User: The target is an N-acetylmuramoyl-L-alanine amidase from Clostridioides: MKICITVGHSILKSGACTSANGVVNEYQYNKSLAPVLADTFRKEGHKADVIICPEKQFKTKSEEKSYKIPKVNSGGYDLLIELHLNSSGVGAFGTEVFYYSEKGKEYAQRVVDKLSKPFIRKKGDKEVGNRGVKLDKSLYILNSSKPTAILIESFFCDNKEDYEKAKKLGHEGIAKLIVEGVLNKNINNEGVKQMYKHTIIYDGEVDKLPATVVG

The starting design is a 68-residue minibinder: NRLAGMPPREQLLILIREYDRAMRAEPADEDGENRALVEMNRLLKAEGSMALKHIYNRFMKRVDREER

The two are predicted to dock like this:
Amino acid sequence: MKICITVGHSILKSGACTSANGVVNEYQYNKSLAPVLADTFRKEGHKADVIICPEKQFKTKSEEKSYKIPKVNSGGYDLLIELHLNSSGVGAFGTEVFYYSEKGKEYAQRVVDKLSKPFIRKKGDKEVGNRGVKLDKSLYILNSSKPTAILIESFFCDNKEDYEKAKKLGHEGIAKLIVEGVLNKNINNEGVKQMYKHTIIYDGEVDKLPATVVG
Amino acid sequence: NRLAGMPPREQLLILIREYDRAMRAEPADEDGENRALVEMNRLLKAEGSMALKHIYNRFMKRVDREER
Repeated sequence: MKICITVGHSILKSGACTSANGVVNEYQYNKSLAPVLADTFRKEGHKADVIICPEKQFKTKSEEKSYKIPKVNSGGYDLLIELHLNSSGVGAFGTEVFYYSEKGKEYAQRVVDKLSKPFIRKKGDKEVGNRGVKLDKSLYILNSSKPTAILIESFFCDNKEDYEKAKKLGHEGIAKLIVEGVLNKNINNEGVKQMYKHTIIYDGEVDKLPATVVG
Repeated sequence: NRLAGMPPREQLLILIREYDRAMRAEPADEDGENRALVEMNRLLKAEGSMALKHIYNRFMKRVDREER
């Protein structure tokens, strides 16, 4: 497959971030996740591109929102994945995935079932945290993109427990779950996870990359 | 700062109203939207309680849906 990964929101010319901002900043988290997700797809034999709206280039949210669509639509992609984090203001938690098409619903369902697992809590006899898939034809990135598209709300950026669960997994763990959902198969990250825990010693390119920044 | 001395919650609600008014203007007042957004970002950075961030996030989520 050829996958396009887009990051929701950005930083306007003024320096204002347009994303949700909780215990972790939505844009900053997904900006650092996106290249890890792309690399995880590539390790599974797929092509993947990351498109991020240029920081400090656009004056308005409207211009920023419109940047990605022409690039998505001209790239010959099989699947578009836009990365978001949710927010509620009232302690909501867990994972949901938005879709546009019936094909998108298939990807969204598998992704939400895999990605929600770390975020499940028990409320009495019930498990809660898989918020399911949502059809939403009003979301610009979904209704204006040519490829099959999903929008992932990985967890709530304003829920401390959600962020602690995500941080424990690391970007590699989150990316693994997304890729397993998309590809409908288990993947092996054992060597990568061990290197991530301590330091990437034999991969010189990773040694040159900064740690994930939290805003 | 024209809002300095007000409680941070009151400052945020004023800036939200200013953003909303600019967004609904005909034609849209993009400069007004941007000024309000910049001031809200500054306020949250300086006074950034989770209560303020929750109010901001709820408003901006509605904005994102309405702008599509």

How does it sit on the target?

Advisor: Its second helix lies against target A16, C17 and K59 to K61. Its third runs across the target loops around G22 and S87, and forms a salt bridge with target K61. All structures and binding outcomes here are computed predictions, not measurements.

User: Binder N41 rests on target A16 and hydrogen-bonds to the backbone of target C17. What does N41→I do?

Advisor: It is predicted to be harmless but no improvement, so the starting design remains the parent, the best design so far. Isoleucine keeps the A16 contact, but its side chain cannot hydrogen-bond. The pose shifts and binder Y56 bonds to that backbone instead, which may compensate.

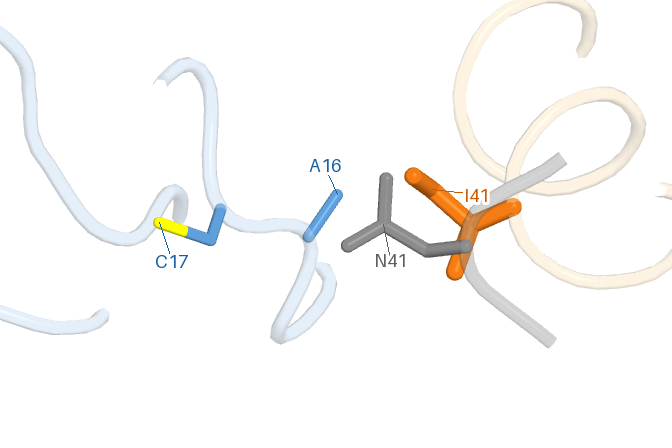
N41→I beside target A16 and C17, with the old side chain gray, the new one orange and target residues blue. Each close-up shows one of several predicted models, with close polar atoms joined by dashes; only those that persist from model to model count as bonds in the text.

User: What about N34→D + N41→K + K53→F? Besides N41's contacts, N34 grazes target L12, S14 and K59, while K53 lies on target N21 and G22, bonding to the latter's backbone.

Advisor: The modelled interaction gets much weaker. The variant has no reliable placement, so contacts cannot show which mutation is responsible.

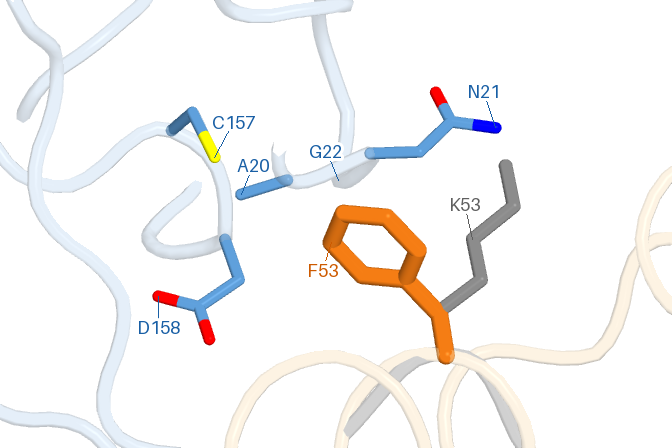
K53→F, overlaid on the parent's pose, near target N21, G22 and D158.

User: And D31→E + L37→K + Y56→R? D31 forms a salt bridge with target K59, L37 leans on target A16 and K61, and Y56 brushes target C17 and S19.

Advisor: This variant is far inferior by the score, and its position is uncertain. Added positive charge near the target's lysines may be unfavorable, though no mutation is tested separately.

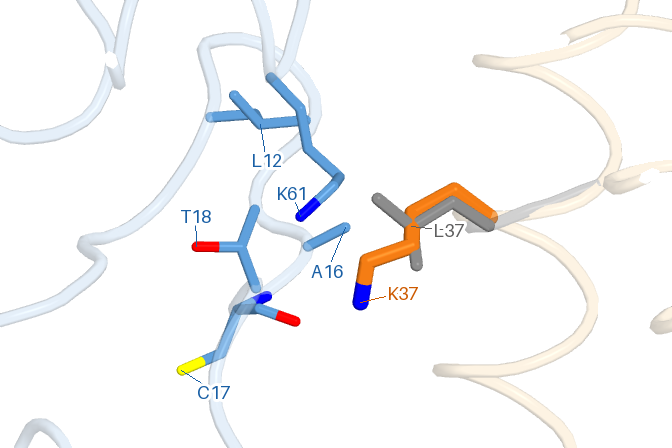
L37→K, overlaid on the parent's pose, near target L12, A16 and K61.

User: Binder N57 sits against target A20 and S87 and bonds to the backbone of target N21. How does N57→D fare?

Advisor: It is predicted to be very harmful, leaving no dependable binding arrangement. Aspartate is similar in size but charged, and lacks the amide's hydrogen-bond donor, so this spot probably prefers a neutral donor.

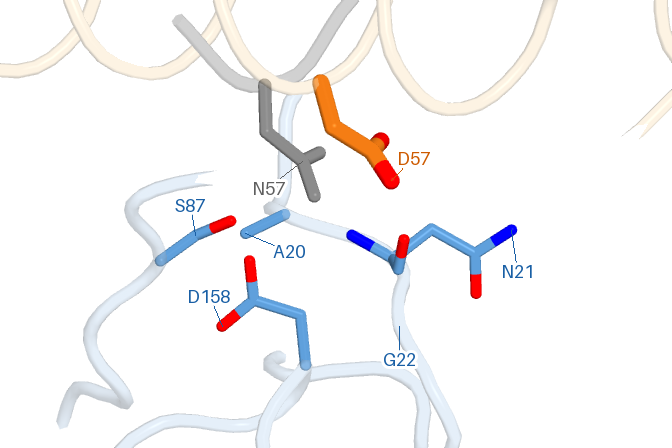
N57→D among target A20, N21, S87 and D158.

User: What happens with K53→L + M60→Q + D64→Q? K53 contacts target N21 and G22, while M60 rests against target K61 and D64 pairs with its charge.

Advisor: The modelled interaction gets weaker, and the new contacts are unresolved. Losing the salt bridge is one plausible cause, but the effects cannot be separated.

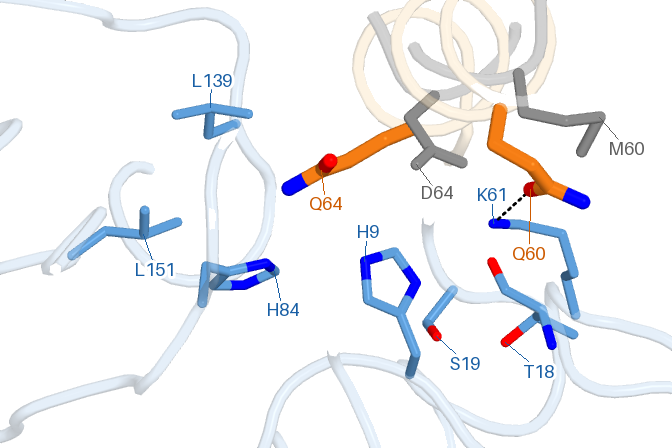
D64→Q and M60→Q near target T18, K61 and L139.

User: Take D31→K + Y56→H + K61→R. D31 pairs with target K59, Y56 skims target C17 and S19, and the binder's own K61 hydrogen-bonds to target N86 and the S87 backbone.

Advisor: By the score, it is inferior to the parent. Binder R61 keeps the bond to target N86 and gains a salt bridge with target E153, but K31 has no stable partner and H56 only grazes target S19. The lost pairing with target K59 may help outweigh the gain.

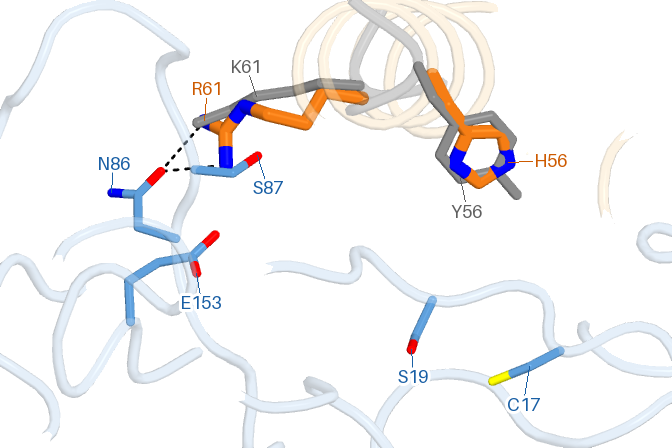
K61→R and Y56→H with target S19, N86, S87 and E153.

User: What about Y56→F alone, given the tyrosine's light contact with target C17 and S19?

Advisor: This mutation is predicted to be helpful, and the variant becomes the parent. Phenylalanine touches the same residues just as lightly. Elsewhere, binder E30, E33 and L37 gain contacts with target K59, T60 and L12 respectively, while others go, including binder K53's backbone bond to target G22. Removing the hydroxyl may let the helices settle differently.

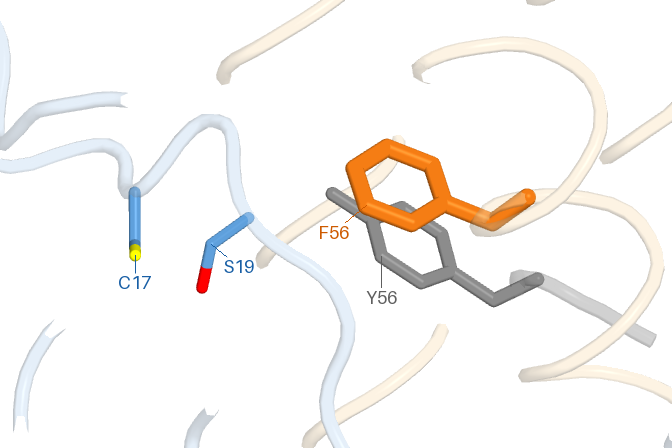
Y56→F beside target C17 and S19.

User: Binder D64 now pairs with target K61, meets target Y140 through packing and a backbone bond, and sits near the like-charged target E64. What does D64→N give?

Advisor: A weaker modelled interaction. Asparagine keeps only a hydrogen bond to target K61. The salt bridge and Y140 contacts appear to be worth more than relief from the nearby negative charge.

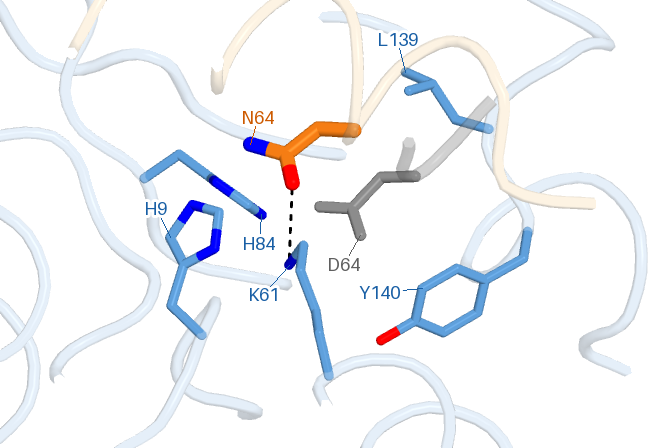
D64→N near target K61, L139 and Y140.

User: And K53→A? In this parent, the lysine hardly reaches target N21 and G22.

Advisor: The score is essentially unchanged, so the parent stays. Alanine still brushes target N21, suggesting that the long side chain contributes little.

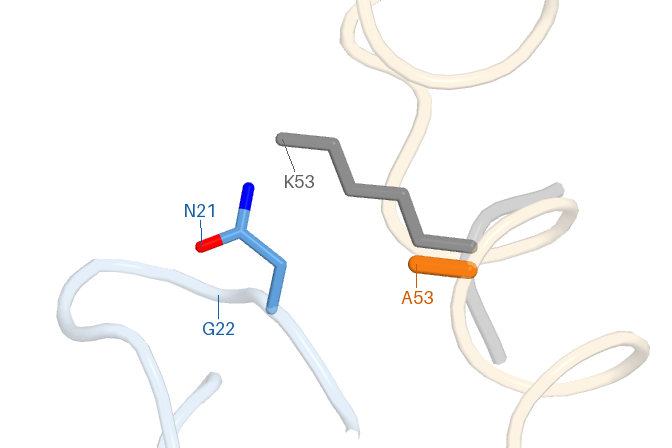
K53→A beside target N21 and G22.

User: Binder M50 lies on target G22 and V23. How does M50→F compare?

Advisor: The modelled interaction gets stronger, and F50 is carried forward. The ring keeps both contacts and also reaches target D158, while binder H54 moves its bonding from target S88 to S87. A broad, rigid side chain probably covers this loop surface better.

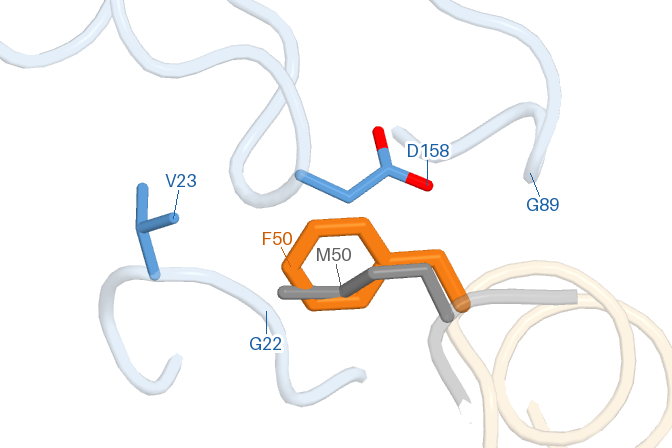
M50→F with target G22, V23, G89 and D158.

User: What of F56→S + K61→V + R65→Y? F56 skims target C17 to S19, and binder K61 pairs with target E153. R65 forms a salt bridge with target D136 and contacts target S138 and L139.

Advisor: Together they are predicted to be very harmful. No trustworthy placement emerges, possibly because the salt bridges and the ring at 56 disappear at once.

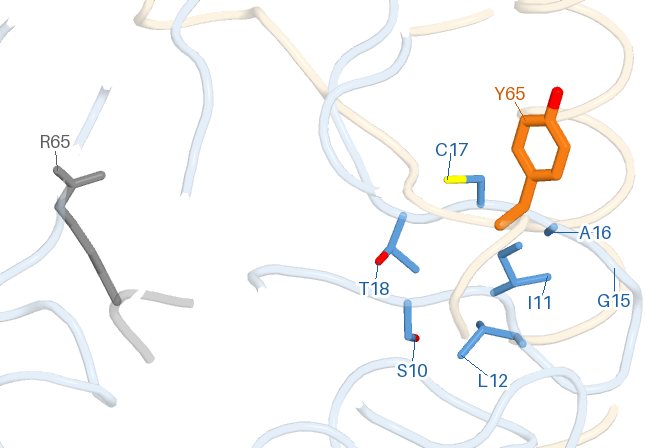
R65→Y, overlaid on the parent's pose, with target L12, A16, C17 and T18.

User: Consider N34→D + K53→A + E67→G. N34 now hydrogen-bonds to target S14, K53 grazes target N21, and E67 has no lasting contact.

Advisor: This variant is superior by the score and becomes the parent. D34 keeps the bond to target S14, while A53 and G67 lightly touch target N21 and K65 respectively. Binder F56 settles onto target T18, and binder K61 onto target L139. That closer fit may explain the gain, but no single mutation can be credited.

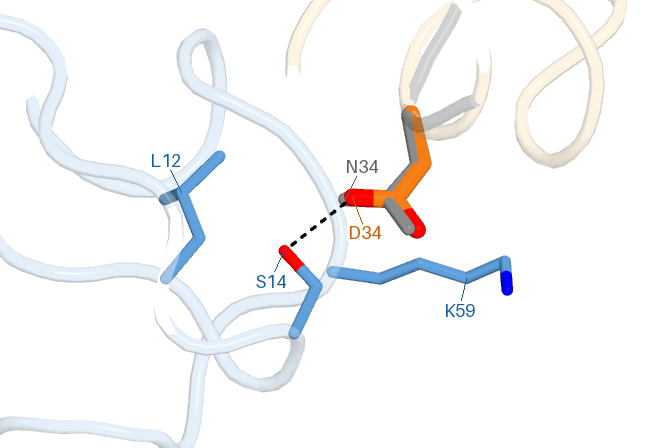
N34→D near target L12, S14 and K59.

User: How about M23→L + D31→E + F56→Y? M23 has no steady target partner, D31 pairs with target K59, and F56 rests on target T18.

Advisor: The modelled interaction becomes far weaker. L23 stays out of contact, and Y56 keeps target T18 while bonding to the target's C17 backbone. However, E31 loses the salt bridge, and binder E30 and L37 lose contacts too. The second helix seems to loosen, perhaps from the longer acid, the restored hydroxyl or both.

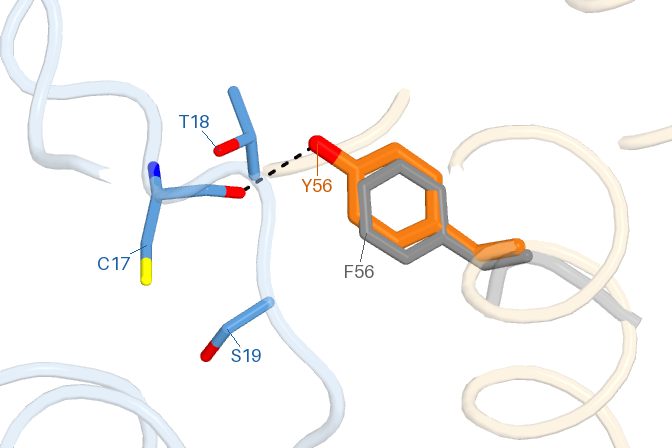
F56→Y beside target C17, T18 and S19.

User: And E33→Y + H54→T + F56→T? E33 touches target T60, H54 bonds to target S87 and lies against target S88, and F56 meets target T18.

Advisor: The result is far inferior by the score, with no clear binding geometry. The threonines may be too short to replace the rings, though Y33 could also contribute.

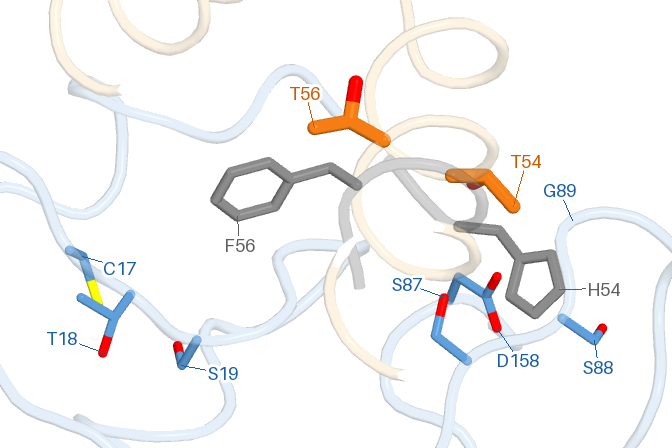
H54→T and F56→T near target T18, S87 and S88.

User: Binder F50 covers target G22, V23 and D158. What does F50→M do in this parent?

Advisor: The reversal is predicted to be very harmful. Methionine retains only target D158, and binder R65 loses its bond to target S138. This supports the idea that the ring helps seat the third helix.

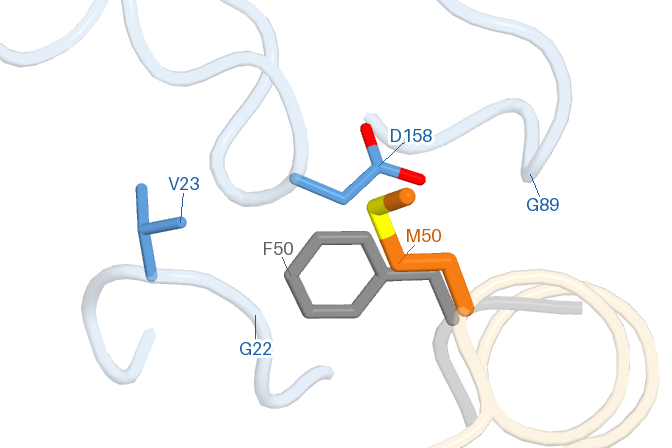
F50→M with target G22, V23, G89 and D158.

User: Which design is best overall?

Advisor: The one carrying N34→D + M50→F + K53→A + Y56→F + E67→G. It is far superior to the start by the score, and its interface is predicted with confidence.

Its sequence is: NRLAGMPPREQLLILIREYDRAMRAEPADEDGEDRALVEMNRLLKAEGSFALAHIFNRFMKRVDREGR

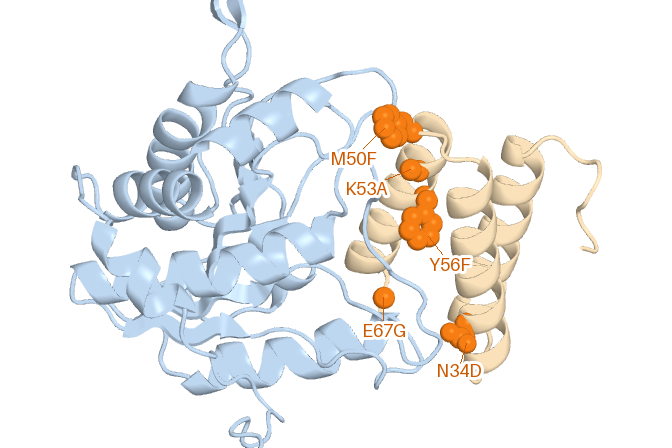
The final complex, with the target pale blue, the binder pale orange and side chains that differ from the start as orange spheres.

User: What does this target want from a binder?

Advisor: The clearest evidence comes from single mutations in the third helix. The predictions favor phenylalanine at 50 over target G22, V23 and D158, and phenylalanine rather than tyrosine at 56 beside target T18. They also favor a neutral amide at 57 near target A20 and S87, and an acid at 64 facing target K61. Position 53 tolerates alanine, and 41 tolerates isoleucine in the starting design.

Other preferences rest on contacts and combined mutations, so they are less certain: aspartate at 31 for target K59, a hydrogen-bonding residue at 34 for target S14, leucine at 37 for target L12 and A16, histidine at 54 for target S87, and basic residues at 61 and 65 for target E153 and D136.

The predictions disfavor an acid at 57, neutralizing 64 and returning to methionine at 50, as well as combinations that disturb D31 or remove the ring at 56.